The binder covers one face of a putative acyl carrier protein from Actinomycetes: a helix that presents charged and small nonpolar side chains, together with nearby loops and both ends of the chain.

Target sequence: MSSFTLEDLRAIMRDSIGVDESVDLTGAQADTDFGTLGYDSLAVLELAGRIQRMHGIPLADDDLLTASTPREVVALVNRHTTEAGI

The binder is a nanobody of 124 residues, numbered sequentially along the chain rather than by an antibody scheme.

Starting design: DVQLVESGGGLVQPGGSLRLSCAYSGSFSDYDLMDWYRQAPGKERELVAGILIRLNRPADSTNYADSVKGRFTISRDSAKNTVYLQMNSLKPEDTAVYYCNALVEVRGEYYNYWGQGTQVTVSS

Modelled complex:
């Protein structure tokens, strides 16, 4: 079973809020706040909403809205996707 | 090898309180997810509360199912490698087996580890 990855996240970002060539989510970037990577709060909200729709995550579940970094988003998505397999 | 051991379940009257503990065999790492799930007879297992470990931030990120918000509190003690679920104002509908879960990242892959569960029964 494949986990949701940082590469998957980058692809969603590219298709929704845009990705500068300098943002590859490797190394320290994965632990860097979205704001520091160049994304404002509206972009992060749009990203969270798209991920929730793609993975069937209820809108009332606000854990993705509290994520500050790409790695936090990846961890939270994997919680929902691996939990569904039980 | 990751092991989780729940404790603190029992029988309690409506309105009462219990505190569940989940002893984690490893050390908490940044971005580990520690969750409490519950499963009542005849129902699917559901997420109750979660804590995302953030070692480089002032506080962890926590979340709760709507049915328990304001009544349950998840927390951790890193010195004891233990996660807690404080359950207040318990109702009969909180009756379930409560499971601790750890979501751990290993070389880019995520794995779930489960405890054996602890029974909570809320009955008058």
């Amino acid at each position: 079973m494949s986990s949701f990855t940082l590469e998957d996240l980058r692809a969603i970002m590219r298709d929704s809020i845009g990705v500068d060539e300098s943002v590859d989510l490797t190394g320290a970037q994965a632990d860097t706040d979205f704001g520091t990577l160049g994304y404002d709060s509206l972009a992060v909200l749009e990203l969270a909403g798209r991920i929730q729709r793609m993975h069937g995550i209820p809108l009332a579940d606000d854990d993705l809205l509290t994520a500050s970094t790409p790695r936090e988003v990846v961890a939270l998505v994997n919680r929902h996707t691996t939990e569904a397999g039980i | 090898d990751v092991q989780l051991v729940e404790s603190g379940g029992g029988l309690v009257q409506p309105g009462g309180s219990l505190r569940l503990s989940c002893a984690y065999s490893g050390s908490f790492s940044d971005y580990d997810l520690m969750d409490w799930y519950r499963q009542a007879p005849g129902k699917e297992r559901e997420l109750v509360a979660g804590i995302l470990i953030r070692l480089n931030r002032p506080a962890d990120s926590t979340n709760y199912a709507d049915s328990v918000k304001g009544r349950f509190t998840i927390s951790r003690d890193s010195a004891k490698n233990t996660v807690y679920l404080q359950m207040n104002s318990l109702k009969p509908e909180d009756t379930a087996v409560y499971y601790c879960n750890a979501l751990v990242e290993v070389r880019g892959e995520y794995y779930n580890y489960w405890g054996q569960g602890t029974q909570v029964t809320v009955s008058s």

All structures and effects on binding here come from computation, not experiment.

The first variant is Y31K. The binder's Y31, in CDR1, hydrogen-bonds to target D31 and rests against target D31, R71 and E72. Predicted binding after Y31K is reduced. The variant has no reliable pose, so its contacts are unknown. Lysine might suit the acidic neighbors, but it probably cannot replace the ring's broad contact.

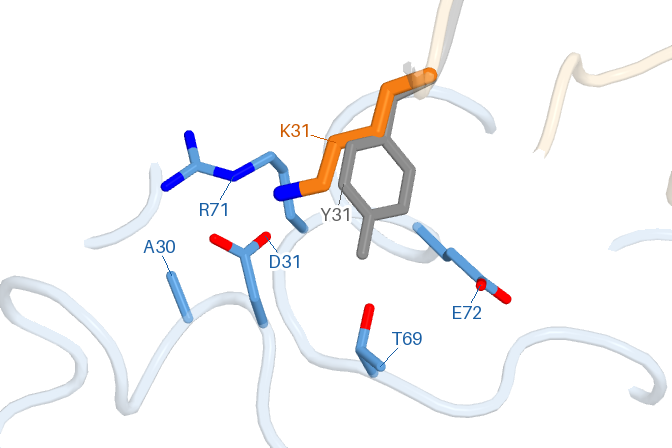
Y31K overlaid on the earlier pose near target D31, R71 and E72, with the old side chain gray, the new one orange and target residues blue. In every panel, a dashed line is a polar contact in that particular model; a bond that most other predictions lack is treated as absent in the text.

R57K/L103F/E109D changes CDR2 and CDR3. Binder R57 forms a salt bridge with target D33, L103 lies against target N78 and R79, and E109 hydrogen-bonds to target S3. This variant should bind less tightly than the starting design. Its placement is uncertain. Both charges are preserved, so altered reach or the bulkier ring may be responsible.

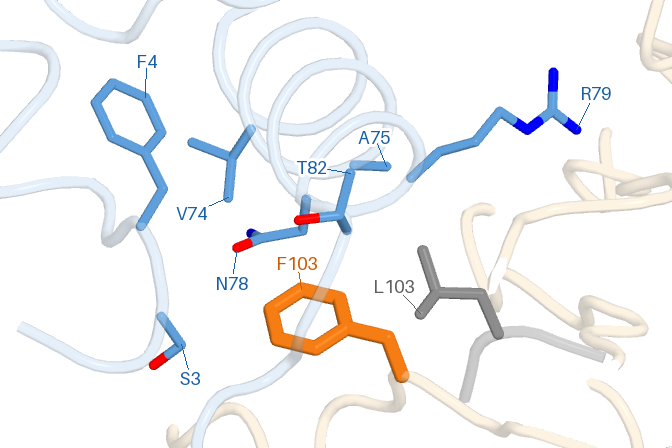
L103F beside target A75, N78 and R79.

G50S adds a side chain in CDR2, where the binder's glycine only grazes target R79. In modelled binding, the variant is impaired. No dependable pose emerges, and there may be little room for even a serine.

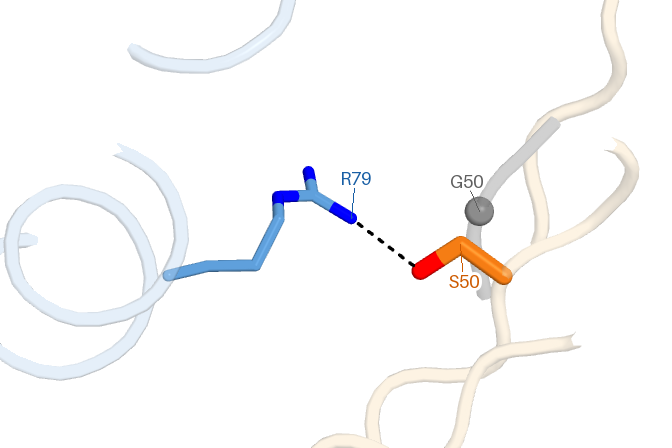
G50S beside target R79.

In Y31K/R54Y/L55R, binder Y31 starts out against target D31, R71 and E72, R54 is salt-bridged to target E72, and L55 has no lasting contact. With these substitutions in place, predicted binding falls. The complex is poorly defined. Y31K is unfavorable alone, so this says little about the other two changes.

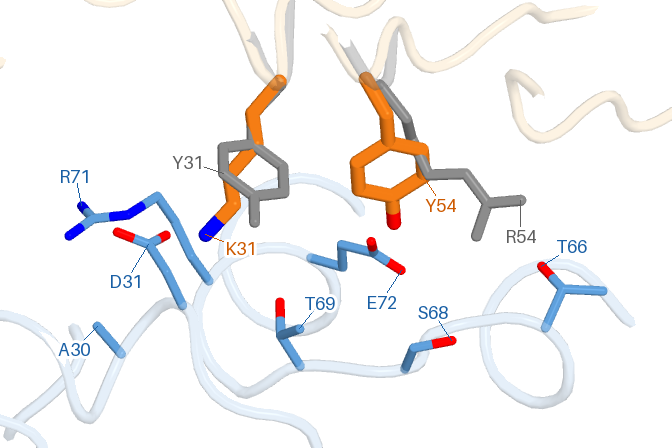
Y31K and R54Y overlaid on the earlier pose near target D31, R71 and E72.

L52E/L55R/N56G lies entirely in CDR2. Binder L52 leans on target E72, while L55 and N56 make no consistent contact. The computed effect on binding is strongly favorable, and this becomes the best design so far.

The pose shifts. Binder E52 still meets target E72, R55 now lies against target D31 and R71, and G56 stays clear. Binder Y31 lets go of target D31 and R71, while binder D32 reaches target R71 and framework residues Y37 and L47 reach target I86 and E83, respectively. Charge matching does not readily explain the gain, since E52 and R55 each sit beside a like charge. The new seating may matter more, and no single substitution can be credited.

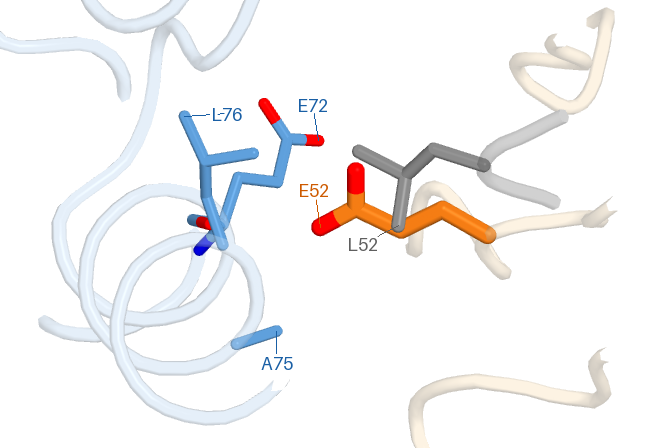
L52E beside target E72, A75 and L76.

L33E/I51M/E52H alters binder L33, which now rests on target A75 and R79, I51, which skims target R79, and E52, which touches target E72. Predicted binding after these substitutions is greatly reduced. No pose can be trusted. One possible cost is placing a carboxylate over the nonpolar target A75, even with an arginine nearby.

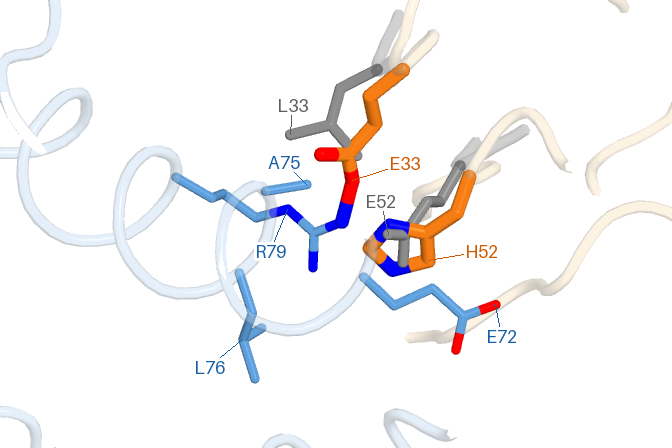
L33E and E52H near target E72, A75, L76 and R79.

R57Y replaces a binder arginine that, in the shifted pose, forms a salt bridge with target E72. The variant should bind far less tightly than the best design so far. It finds no clear placement. Tyrosine cannot supply the positive charge, which suggests that this ion pair is important.

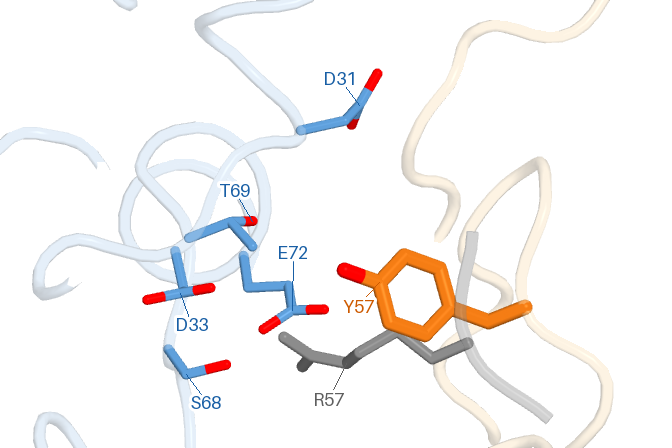
R57Y overlaid on the earlier pose near target S68, T69 and E72.

E52G/R55Q/Y110L involves binder E52, against target E72, and R55, against target D31 and R71. It also changes Y110 in CDR3, which covers target V74 and N78 and hydrogen-bonds through its backbone to target S3. In modelled binding, the variant is severely impaired. The pose is unresolved. All three replacements are smaller, so lost contact surface is a plausible cause.

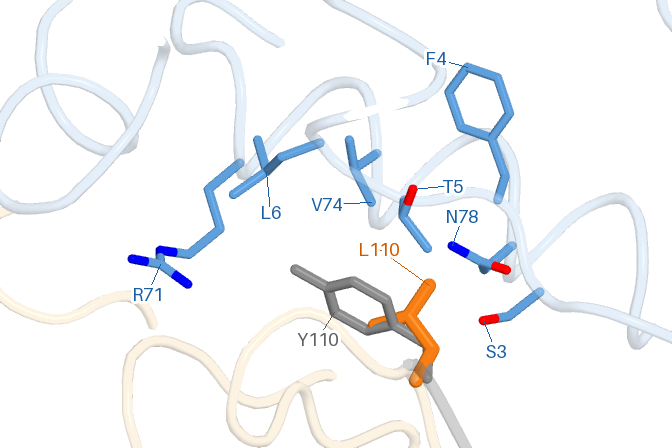
Y110L overlaid on the earlier pose near target S3, V74 and N78.

In D35N/I51T/R54K, binder D35 begins in a salt bridge with target R79, I51 brushes that same arginine, and R54 lies along target E72. With these in place, predicted binding falls sharply. There is no convincing pose. Neutralizing D35 is a likely contributor, though it is not tested alone.

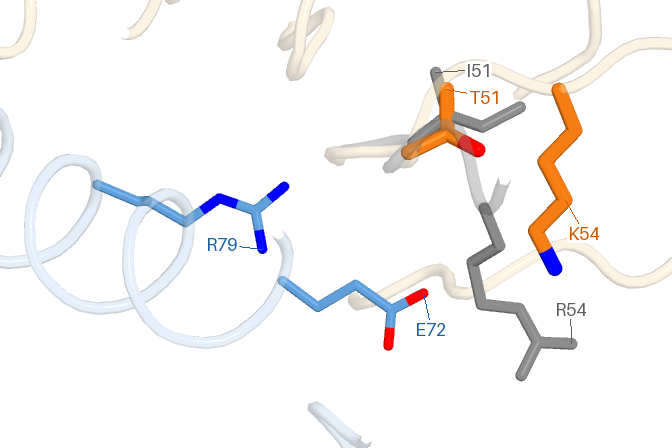
R54K and I51T overlaid on the earlier pose near target E72 and R79.

L33Y changes the binder's CDR1 leucine that sits on target A75 and R79. Its computed effect on binding is favorable, and the variant, which retains L52E/L55R/N56G, becomes the best design so far.

The tyrosine keeps the same partners, and its flat ring probably covers the alanine and the long arginine side chain more fully. Other contacts adjust: binder D32 moves from target R71 to A75, and binder L103 from target A75 to R79. Binder E109 gains a hydrogen bond to the backbone of target S3, while binder W114 loses touch with target T82.

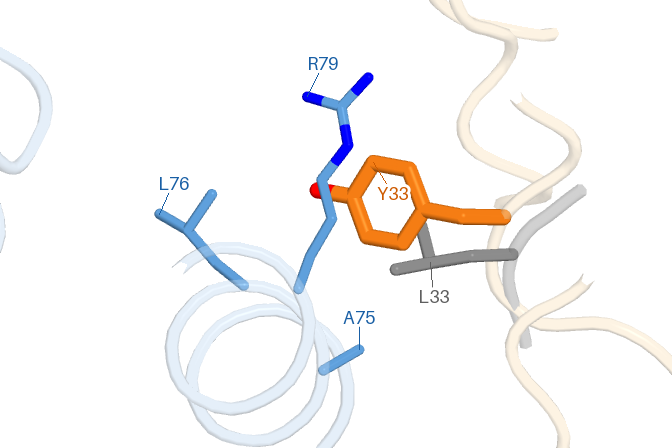
L33Y beside target A75, L76 and R79.

R57H returns to the binder arginine, which now hydrogen-bonds to the backbone of target A67 as well as pairing with target E72. Predicted binding after R57H is reduced. The histidine makes only glancing contact with target S68 and E72, apparently too short and too weakly charged to do the arginine's job. Binder R54 takes up a salt bridge with target E72 and binder Y33 reaches target L76, but these do not make up the loss.

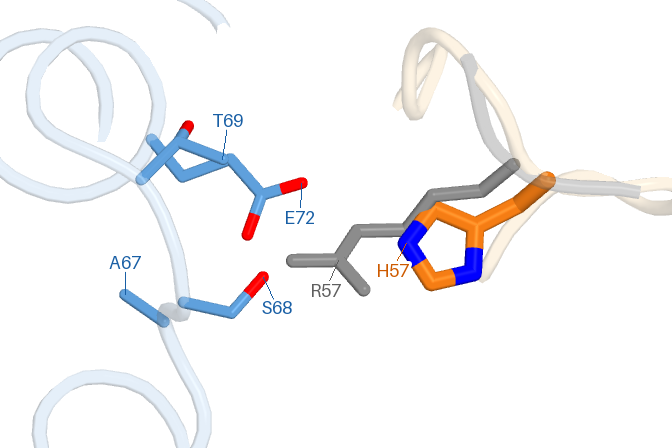
R57H near target A67, S68 and E72.

Y33L/E52L/R54Y restores two starting residues and changes a third. Binder Y33 covers target A75 and R79, while E52 and R54 both sit by target E72. This variant should bind much less tightly than the best design so far. Its position on the target is unclear. Giving up Y33 probably contributes, and removing the like charge at binder position 52 does not rescue the combination.

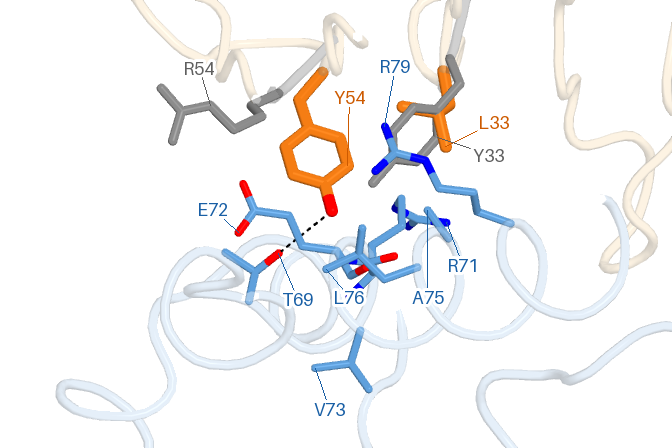
R54Y and Y33L near target E72, A75 and R79.

R54Q/G108Q/Y110S changes binder R54, against target E72, G108, at the edge of target S3 and T5, and Y110, now spread across target S3, V74, A75 and N78. In modelled binding, the variant is badly impaired. No reliable pose is found. Serine could keep the backbone hydrogen bond but hardly the ring's coverage, which may explain part of the loss.

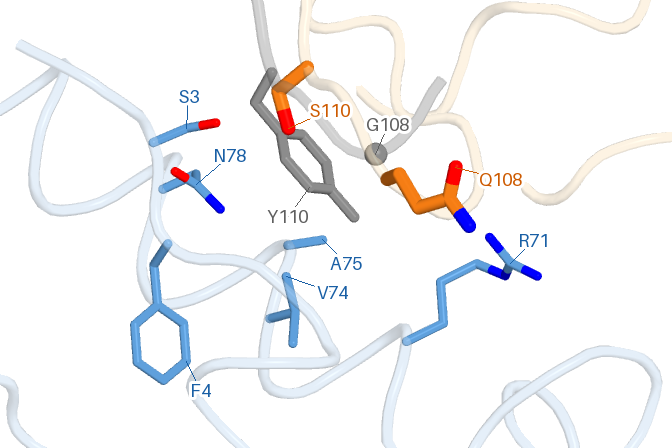
Y110S and G108Q overlaid on the earlier pose near target S3, V74, A75 and N78.

G50D puts an acid in place of the binder glycine that lightly touches target R79. With G50D in place, predicted binding falls steeply. The variant does not settle into a pose, despite the opposite charge nearby. Taken with G50S, this suggests that the site needs glycine's small size or backbone freedom.

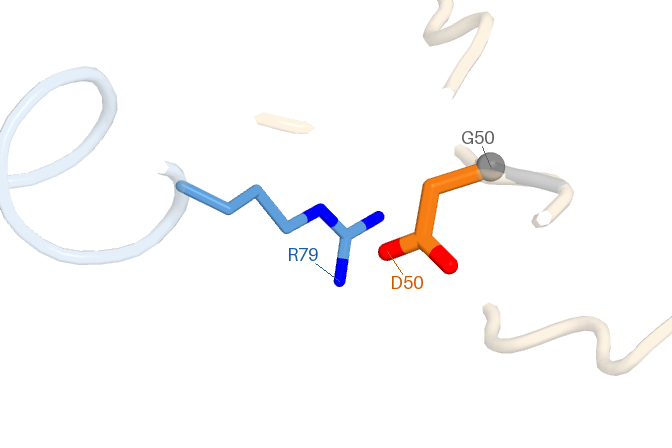
G50D overlaid on the earlier pose beside target R79.

In D32G/Y33K/R55V, binder D32 starts on target A75, Y33 on target A75 and R79, and R55 on target D31 and R71. The computed effect on binding is strongly unfavorable. The complex is again ill-defined. Lysine next to target R79 could be repelled, and the other substitutions strip away contact surface.

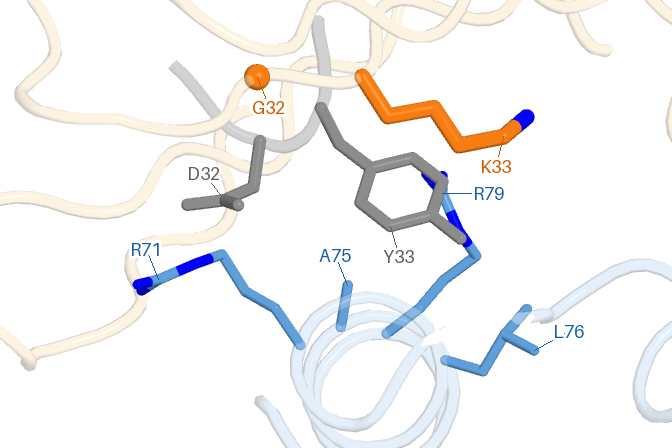
Y33K and D32G near target R71, A75 and R79.

D35G/R57G/Y110Q replaces binder D35, paired with target R79, R57, bonded to target A67 and E72, and Y110, lying across target S3, V74, A75 and N78. Predicted binding after these substitutions is greatly reduced. No credible pose remains, probably because both salt bridges and an aromatic contact go at once.

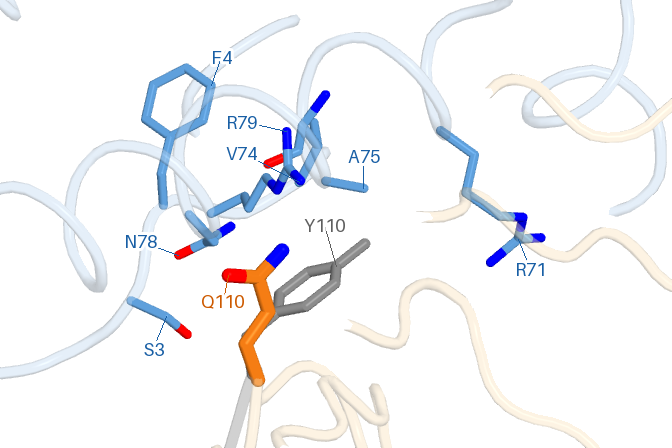
Y110Q overlaid on the earlier pose near target S3, V74, A75 and N78.

The best design overall is L33Y/L52E/L55R/N56G. It is predicted to bind far better than the starting design, with moderate confidence in the modelled interface.

Final design: DVQLVESGGGLVQPGGSLRLSCAYSGSFSDYDYMDWYRQAPGKERELVAGIEIRRGRPADSTNYADSVKGRFTISRDSAKNTVYLQMNSLKPEDTAVYYCNALVEVRGEYYNYWGQGTQVTVSS

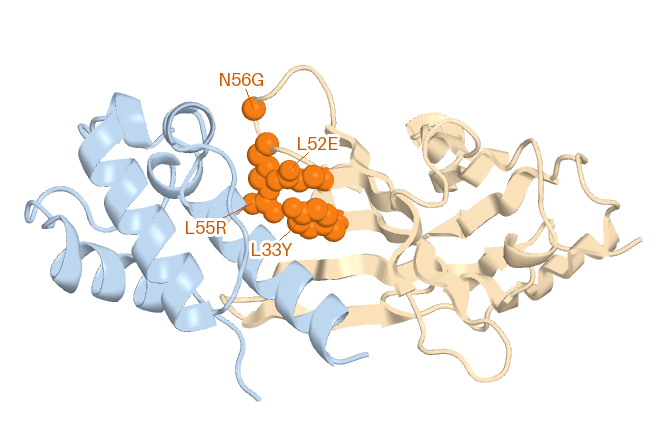
The final complex, with the target pale blue, the binder pale orange and side chains that differ from the start as orange spheres.

The predictions favor a binder that meets the target helix with opposite charges and broad rings. The clearest preferences, from single substitutions, are arginine at binder position 57 for target E72 and the A67 backbone, tyrosine over leucine at 33 for target A75 and R79, and glycine at 50. Keeping binder D35 for target R79 and Y110 for target V74, A75 and N78 also looks prudent, though these change only in combinations. Binder E52, R55 and G56 are favored as a set, with R54 retained beside target E72. At the margins, binder E109 hydrogen-bonds to target S3, and framework side chains cover target E83 and I86.

The predictions disfavor serine or aspartate at binder position 50, tyrosine or histidine at 57 and, in the starting pose, lysine at 31. A nearby opposite charge is not enough reason to give up a ring or fill a glycine site.